# Editing an antibody Fv against a gene transfer agent family protein

Target, a gene transfer agent family protein from Aurantimonadaceae: MNPVRQFFGDAERDFALSETLVVEIERKAGVGIGSFWKRLMSGDYFLADPFEVVRLALVGGGTDPQEAKALVETYARPRPVQETVLLALEILGTFLVGVDSEEAGA

Starting Fv, with each chain numbered sequentially: VH: QVQLLESGGKLVKPGGSLRLSCAASGFTGPPLSMIWIRQAPGKGLEWISYILYYLRKIIYADSLMGRFTISRDNAKNSLYLQMNSLRTEDTAVYYCARSDLPGRGSSGGLNAFDHWGQGTLVTVSS VL: DIVMTQSPLSLPVTPGEPASISCRSSQSPLDYFGELMLEWYLQKPGQSPQLLIYLISNRASGVPDRFSGSGSGTDFTLKISRVEAEDAGVYYCMQLGKNSATFGGGTKVEIK

Co-folded model of the target and the binder:
């Protein structure tokens, strides 16, 4: 699985999900990952939804769990939540659909 | 005040090349998706290509693949359309449009294009 | 690409009367996650297109409740319960599935 790699807070960070982490997202959200995706896209998400995706993806990308929580609290929570929703969608999209190698530059 | 502004439309000879720009201003954060659409004089709407920012995926209309290329510059909040080997039937008004997550003057996600530019005219003629 | 077929091509309507526009797709316009991605746009004379309906039946912000969308599978309908003068223009259905983004041919609504 190719991680999403981008600057987050103070450093370049890897964001990656595994099947185990996706099952954890489903367990915490109380819905299947397809429904979870739809509520993120439609704006019907719970506040925790985008932050938990990013936190778990930091862990999946190799960040220590306690550091991942601190990074989200320091660099994501104080900002407009839609920034975190967009990052969460990118992370989930990479796992669920994949990424084309011919995508235009970021 | 959010705005999309297309630019670069002009008269070009057949076989020529042209790059169109779509500049976004007033938006907070990147789009969910963006699309180039054209409308030939007196005709309907025709899609050219769209980009799904959250999937990093670009999709082209089959008939235009290989001649037109979409690209972006996130630092400048701009989307581009490079048009090569232009033909007279490429004469049209070219629009860019953008979708965003709900709650920014936007109707909702799921690639609903609720922000459009005014269009830029490309004329391909000898 | 998914072919979008609209009918009628032209629809003269008396103000205050209902209007109905049909759109049929050659296959269900599903996105990567199984949503039917069917939208309706209005282009008033001299203007850029504007979004009316997304996801078959959701009205865009600021769209009056006289506009409603419905449908499933490959058959979709836009209804205007009481047409007003400002409703004149060309209506387009559009699908935005995983592989293409195609428009119907348009329906010109004229106010008599």
């Amino acid at each position: 699985m190719n991680p999403v790699r981008q600057f987050f807070g103070d450093a370049e960070r890897d964001f990656a999900l595994s099947e185990t982490l996706v099952v954890e997202i489903e367990r915490k959200a109380g819905v299947g990952i397809g429904s979870f995706w739809k509520r993120l896209m439609s704006g019907d998400y719970f506040l925790a939804d985008p932050f938990e995706v990013v936190r778990l993806a930091l862990v999946g990308g190799g960040t220590d769990p306690q550091e991942a929580k601190a990074l989200v609290e320091t660099y994501a929570r104080p900002r407009p939540v839609q920034e975190t929703v967009l990052l969460a969608l990118e992370i989930l999209g990479t796992f669920l659909v994949g990424v084309d190698s011919e995508e235009a530059g970021a | 005040q959010v705005q999309l502004l297309e630019s670069g439309g002009k008269l070009v000879k057949p076989g020529g090349s042209l790059r169109l720009s779509c500049a976004a201003s007033g938006f907070t954060g990147p789009p969910l998706s963006m699309i180039w659409i054209r409308q030939a004089p007196g005709k309907g709407l025709e899609w050219i290509s769209y980009i799904l920012y959250y999937l990093r995926k670009i999709i082209y209309a089959d008939s235009l693949m290989g001649r037109f290329t979409i690209s972006r510059d996130n630092a400048k909040n701009s989307l581009y359309l490079q048009m090569n080997s232009l033909r007279t039937e490429d004469t049209a008004v070219y629009y860019c449009a953008r979708s965003d997550l709900p709650g920014r003057g936007s109707s909702g996600g799921l690639n609903a294009f609720d922000h459009w530019g005014q269009g830029t005219l490309v004329t391909v003629s000898s | 690409d998914i072919v979008m077929t609209q009918s009628p091509l032209s629809l003269p309507v008396t103000p205050g009367e209902p209007a109905s526009i049909s759109c049929r797709s050659s296959q269900s316009p599903l996105d990567y996650f199984g949503e039917l991605m069917l939208e309706w746009y209005l282009q008033k004379p001299g203007q850029s297109p504007q979004l009316l309906i997304y996801l078959i039946s959701n009205r865009a912000s600021g769209v009056p409740d006289r506009f409603s969308g419905s449908g499933s599978g490959t058959d979709f309908t836009l209804k205007i319960s009481r047409v007003e003068a400002e409703d004149a223009g060309v209506y387009y259905c559009m699908q935005l599935g995983k592989n293409s983004a195609t428009f119907g041919g348009g329906t010109k609504v004229e106010i008599k």

All structures and outcomes described here were computed, and none was measured in an experiment.

## Round 1

The heavy-chain CDR-H2 edits Y to H at position 54 and I to Y at position 58 decreased predicted affinity. Y54 had rested against target W37, M41 and L89, whereas I58 only grazed the target. The variant could not be placed reliably. Smaller, more polar histidine may have suited that hydrophobic patch poorly, although the edits were not separated. The starting design remained the current lead.

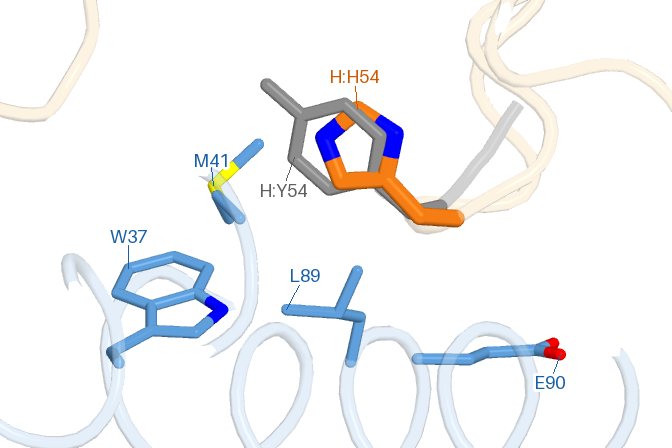
Heavy-chain Y to H at position 54 near target W37, M41, L89 and E90, with the old side chain gray, the new one orange and target residues blue. Each close-up shows one of several predicted models, with close polar atoms joined by dashes; a bond that most other predictions lack is treated as absent in the text.

## Round 2

Three heavy-chain edits, L to D at position 32, R to K at position 56 and L to I at position 101, sharply decreased predicted affinity. L32 had touched target M41, R56 had formed a salt bridge with target E90, and L101 had lain against target Q82, V85 and L86. No dependable pose emerged. Placing a charge beside methionine was a plausible cost, but even the conservative edits altered reach or branching.

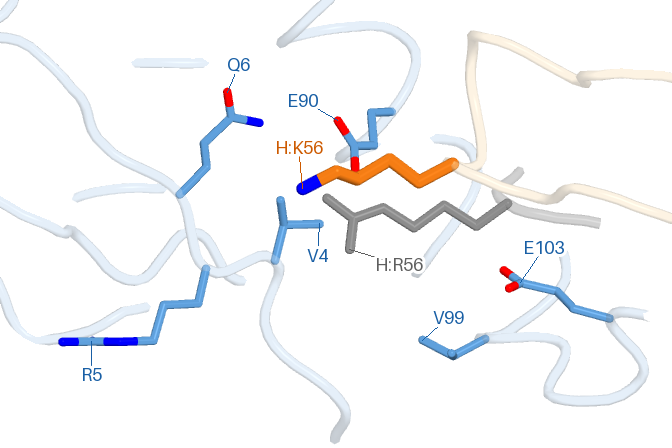
Heavy-chain R to K at position 56, with target residues including Q6, E90 and E103.

## Round 3

In heavy-chain CDR-H3, R to P at position 104 and L to G at position 110 increased predicted affinity. R104 had hydrogen-bonded to target Q82; in a shifted pose, P104 instead nestled against target Y45 and V81. Position 110 gave up its contact with target M41. Heavy-chain P30, L55 and R56 gained contacts with target Q82, W37 and Q6, respectively, while light-chain F33 left target L96. A rigid proline and a flexible glycine may together have reseated the loop. This variant became the current lead.

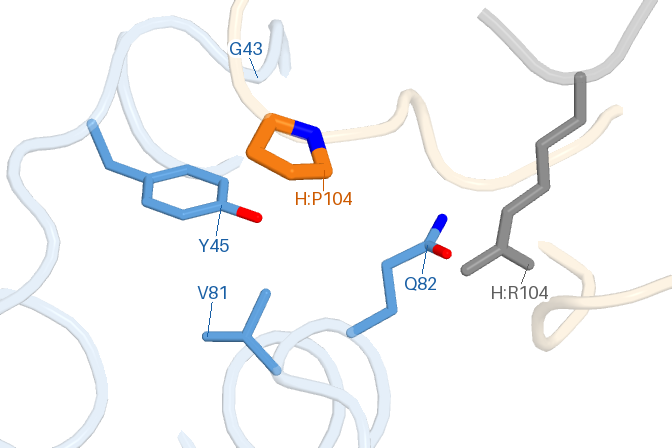
Heavy-chain R to P at position 104 near target Y45, V81 and Q82, with the old binder overlaid on the new pose.

## Round 4

Light-chain Y to N at position 32 and F to L at position 33 caused a large decrease in predicted affinity. These CDR-L1 aromatics had covered target V97 and W37, respectively. Without them the binding position was uncertain, suggesting that this nonpolar surface needed at least one broad ring. Neither edit was kept.

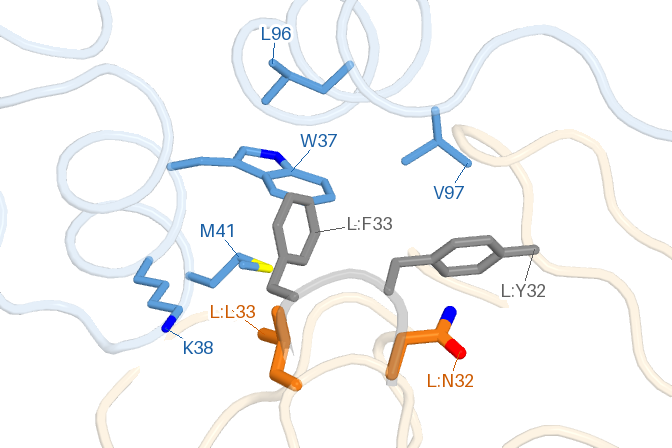
Light-chain Y to N at position 32 and F to L at position 33, with target residues including W37 and V97.

## Round 5

With P to G at heavy-chain position 31 and Y to G at light-chain position 32, predicted affinity decreased steeply. P31 had only skimmed target L86, but Y32 had leaned on target V97. The model found no convincing arrangement. As in round 4, losing the tyrosine ring was a possible cause, and glycine may also have loosened both loops. The current lead stood.

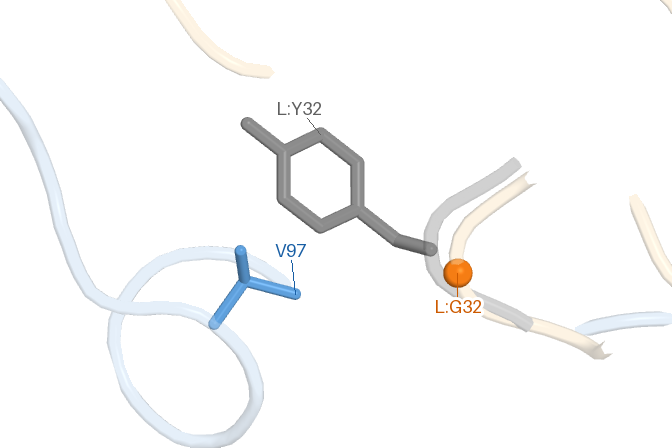
Light-chain Y to G at position 32 beside target V97, with the variant overlaid on the earlier pose.

## Round 6

Heavy-chain L to R at position 101 and S to T at position 106 greatly decreased predicted affinity. L101 had combined a backbone hydrogen bond to target Q82 with packing against Q82, V85 and L86; S106 had barely reached the target's S42–D44 stretch. The variant lacked a reliable pose and was dropped. Long, charged arginine was probably a poor match for the leucine's largely nonpolar site.

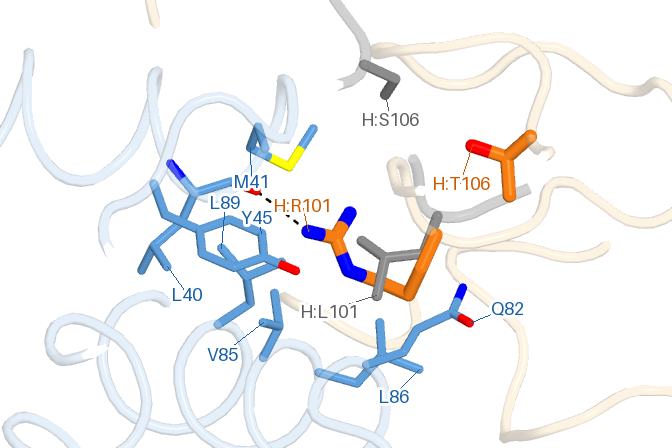
Heavy-chain L to R at position 101 and S to T at position 106, with target residues including Y45, Q82, V85 and L86.

## Round 7

The heavy-chain edits L to M at position 55, L to I at position 101 and P to G at position 104 decreased predicted affinity substantially. L55 had contacted target W37 and G93, L101 the target helix around V85, and P104 target Y45 and V81. No trustworthy complex was obtained. Both leucine replacements remained hydrophobic, so side-chain shape or the lost proline rigidity may have mattered. The current lead was retained.

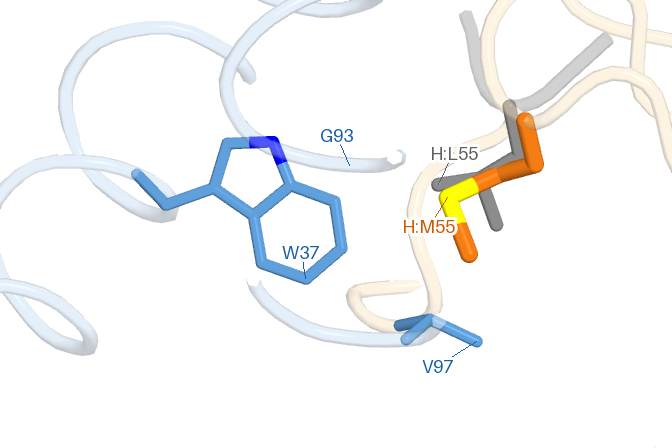
Heavy-chain L to M at position 55 near target W37, G93 and V97.

## Round 8

After heavy-chain L to N at position 32, G to A at position 105 and G to N at position 108, predicted affinity decreased markedly. L32 had met target M41, while G105 and G108 had made backbone-to-backbone hydrogen bonds with target G43 and S42. The variant had no well-defined pose and was discarded. Glycine permits backbone angles that other residues resist, which those bonds may have required; a polar residue at position 32 was again a suspect.

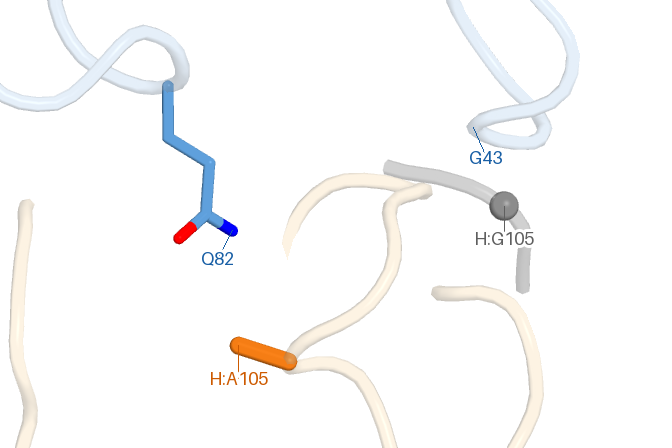
Heavy-chain G to A at position 105 near target G43 and Q82, with the variant overlaid on the earlier pose.

## Round 9

Heavy-chain P to I at position 30 and S to P at position 107 decreased predicted affinity. I30 preserved the contacts with target Q82 and L86, while position 107 lost a faint touch on target S42. Elsewhere, heavy-chain L55, R56 and L101 stopped packing against target W37, E90 and L86, respectively. Moving prolines may therefore have disturbed the fit beyond the edited sites. The current lead was unchanged.

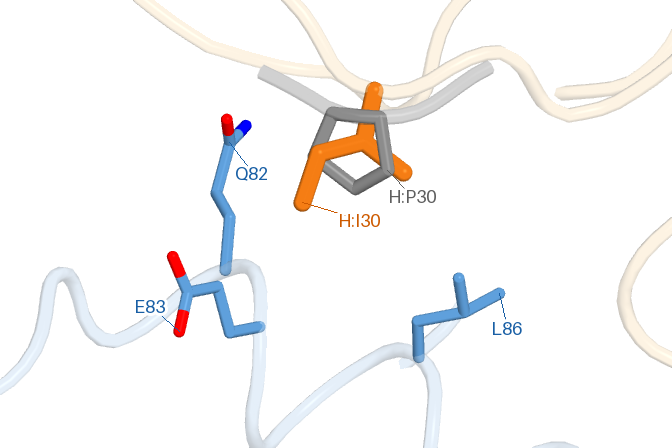
Heavy-chain P to I at position 30 beside target Q82, E83 and L86.

## Round 10

Heavy-chain G to P at position 103, N to P at position 111 and D to E at position 114 together increased predicted affinity. Position 103 only brushed the target before and after, and the others made no consistent contact. However, heavy-chain P104 gained packing against target Q82 and heavy-chain S106 a backbone hydrogen bond with target D44, although heavy-chain Y54 left target W37. The prolines may have steadied CDR-H3 in a favorable shape. All three edits entered the current lead.

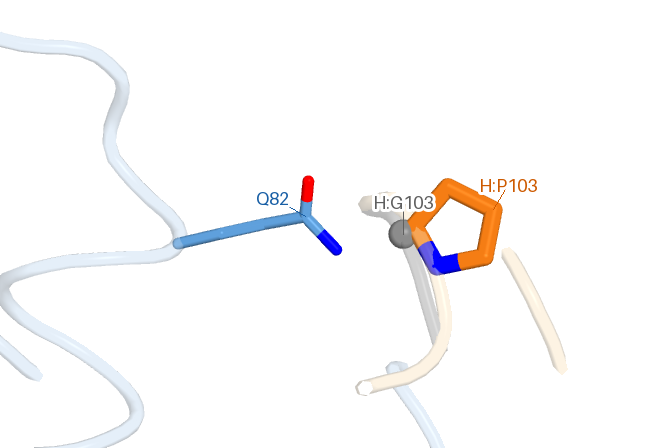
Heavy-chain G to P at position 103 beside target Q82.

## Round 11

The heavy-chain edits Y to E at position 53, Y to G at position 54 and P to Q at position 102 brought a large decrease in predicted affinity. Y53 had covered target L86. Y54 had touched target M41 and L89 and made a backbone hydrogen bond with E90, while P102 had engaged target S42 and Q82. The pose became unreliable, plausibly because so much nonpolar surface was removed. None was carried forward.

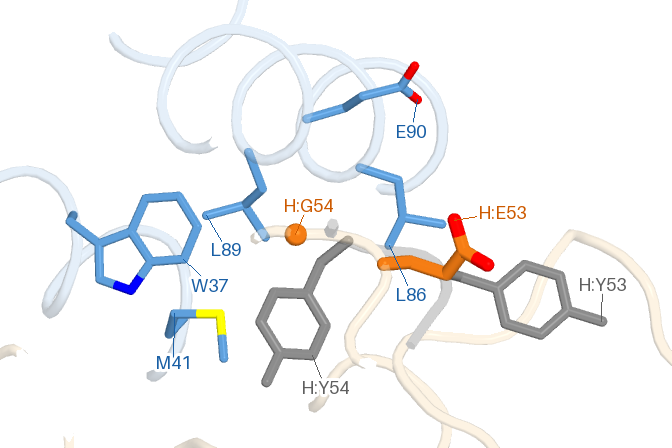
Heavy-chain Y to E at position 53 and Y to G at position 54, with target W37, M41, L86, L89 and E90.

## Round 12

With heavy-chain Y to M at position 54, K to Q at position 57 and I to N at position 58, predicted affinity decreased. M54 reached target W37, M41 and L89 but lacked the backbone bond to E90. Positions 57 and 58 remained peripheral. Heavy-chain L55 gained target V97 and heavy-chain R72 paired with target E90, while light-chain Y32 lost target W37. Methionine apparently filled the patch, perhaps less well than tyrosine's rigid ring. The current lead stayed.

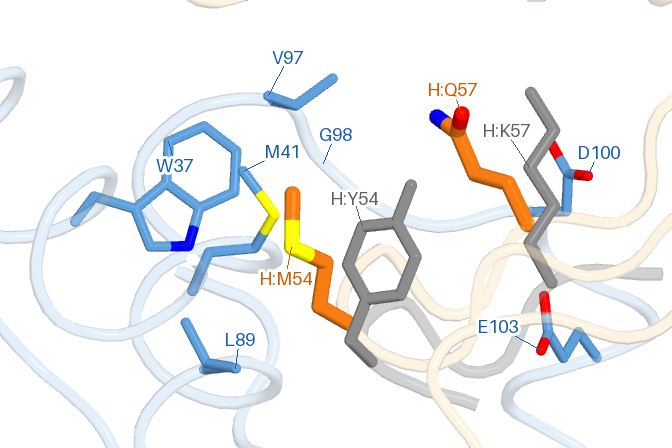
Heavy-chain Y to M at position 54 and K to Q at position 57, with target residues including W37, M41, L89 and D100.

## Round 13

S to I at heavy-chain position 33 and L to I at light-chain position 36 increased predicted affinity. Neither position touched the target consistently, before or after. Heavy-chain Y54 shifted from target M41 to W37, heavy-chain P102 picked up target M41, and heavy-chain L55 reached target V97. The effect was presumably indirect, perhaps through packing beneath the loops. This design became the current lead.

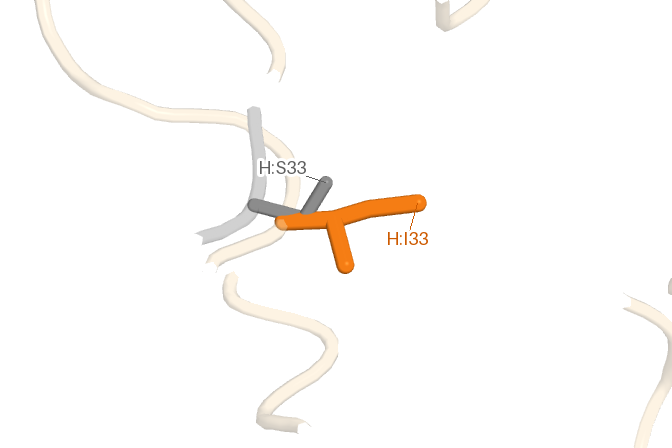
Heavy-chain S to I at position 33, with no target residue close enough to be drawn.

## Round 14

Heavy-chain L to Q at position 55 and S to T at position 106 strongly decreased predicted affinity. Q55 kept target W37 and reached M41 but abandoned G93 and V97. T106 made backbone hydrogen bonds with target G43 and D44, yet heavy-chain P111 lost target M41 and light-chain Y32 lost target W37. The added bonds apparently could not offset poorer hydrophobic packing, and the edits were set aside.

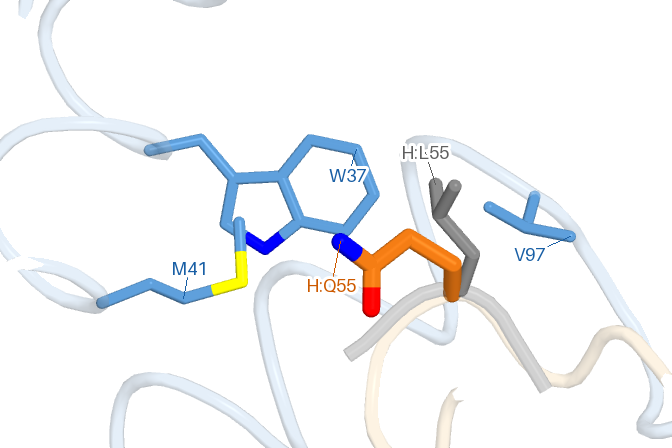
Heavy-chain L to Q at position 55 near target W37, M41 and V97, with the old binder overlaid on the new pose.

## Round 15

Following heavy-chain P to W at position 30 and L to D at position 101, predicted affinity decreased sharply. Both original residues had rested on target Q82 and L86, with L101 also touching V85. No credible pose remained. Tryptophan may have crowded the helix, and burying aspartate against valine and leucine would be costly. The current lead held.

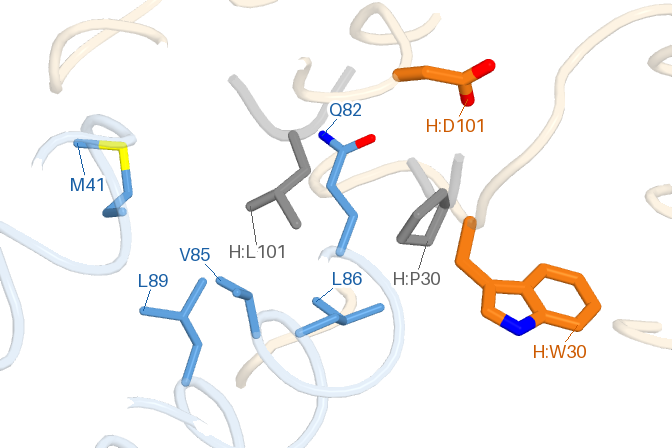
Heavy-chain P to W at position 30 and L to D at position 101 near target Q82, V85 and L86, with the variant overlaid on the earlier pose.

## Round 16

Heavy-chain G to R at position 29 and P to L at position 111 decreased predicted affinity by a wide margin. R29 pressed against target Q82, which glycine had barely reached, and L111 retained target M41, now also touched by heavy-chain Y54. However, heavy-chain L101 lost its backbone bond to target Q82 and its contact with L86. Either crowding by arginine or a looser CDR-H3 could have unseated it. Both edits were dropped.

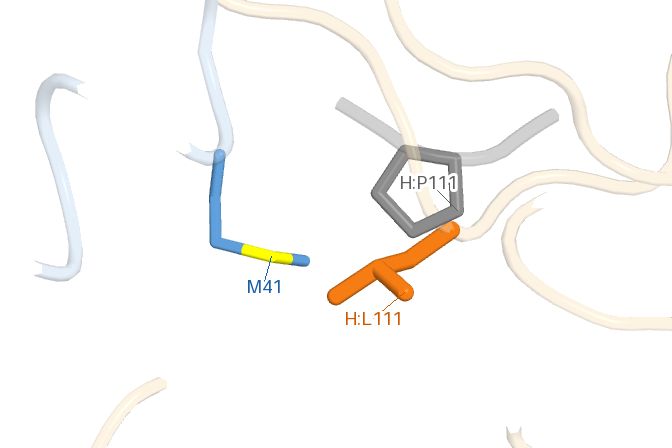
Heavy-chain P to L at position 111 beside target M41.

## Round 17

Heavy-chain R to I at position 56 and K to Y at position 57, with light-chain E to S at position 35, greatly decreased predicted affinity. I56 touched target E103 but lost arginine's salt bridge to E90 and hydrogen bond to Q6. Position 57 still had no lasting contact, and S35 gave up the salt bridge to target K38. Heavy-chain L55 also left target V97. New packing on target G34 and G43 apparently did not compensate for the lost charge pairs, so the current lead remained.

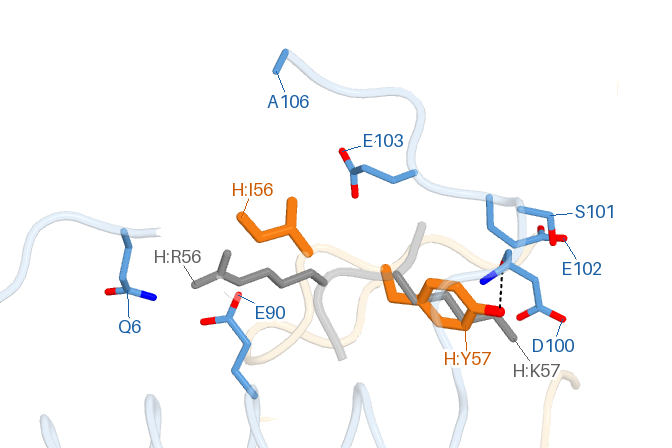
Heavy-chain R to I at position 56 and K to Y at position 57, with target residues including Q6, E90, D100 and E103.

## The final design

The best design, from round 13, combined the edits of rounds 3, 10 and 13. Its predicted affinity was far above the starting design's, and its interface was modelled with confidence.

Final sequence: VH: QVQLLESGGKLVKPGGSLRLSCAASGFTGPPLIMIWIRQAPGKGLEWISYILYYLRKIIYADSLMGRFTISRDNAKNSLYLQMNSLRTEDTAVYYCARSDLPPPGSSGGGPAFEHWGQGTLVTVSS VL: DIVMTQSPLSLPVTPGEPASISCRSSQSPLDYFGEIMLEWYLQKPGQSPQLLIYLISNRASGVPDRFSGSGSGTDFTLKISRVEAEDAGVYYCMQLGKNSATFGGGTKVEIK

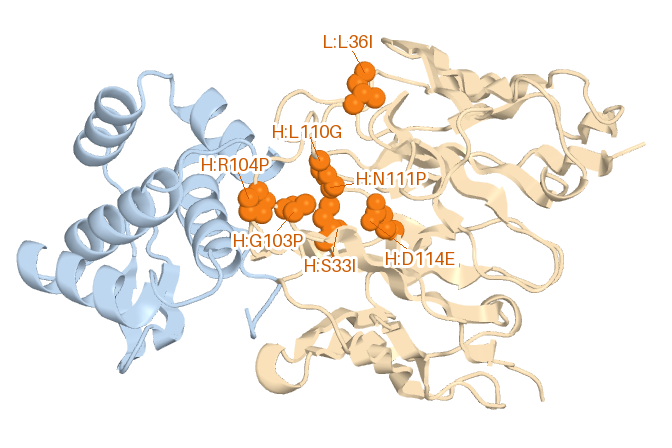
The final complex, with the target pale blue, the binder pale orange and side chains that differ from the start as orange spheres.

## What the predictions favored

Because edits always came in groups, the preferences at individual positions remained inferences.

The predictions favored hydrophobic coverage of the target's helices. Heavy-chain Y54 and light-chain Y32 and F33 supplied aromatic rings around target W37, M41, L89 and V97. Heavy-chain leucines served at position 32 against target M41, at 55 against W37, G93 and V97, and at 101 against Q82, V85 and L86, where compact P30 also contributed.

CDR-H3 fared best with heavy-chain prolines at 102, 103, 104 and 111 and glycines at 105, 108 and 110, presenting its backbone to target G43 and Q82. Isoleucines at heavy-chain 33 and light-chain 36 seemed to offer indirect support. Complementary charges completed the interface: heavy-chain R56 with target E90, heavy-chain R72 with target E103, and light-chain E35 with target K38.

The predictions disfavored polar or charged replacements at the hydrophobic contacts, loss of the aromatic rings or charge pairs, and loosening of the proline-rich loop. Even isoleucine at heavy-chain 101 and methionine at heavy-chain 55 appeared only in variants with much lower predicted affinity, so preserving side-chain shape as well as chemistry was the safer choice.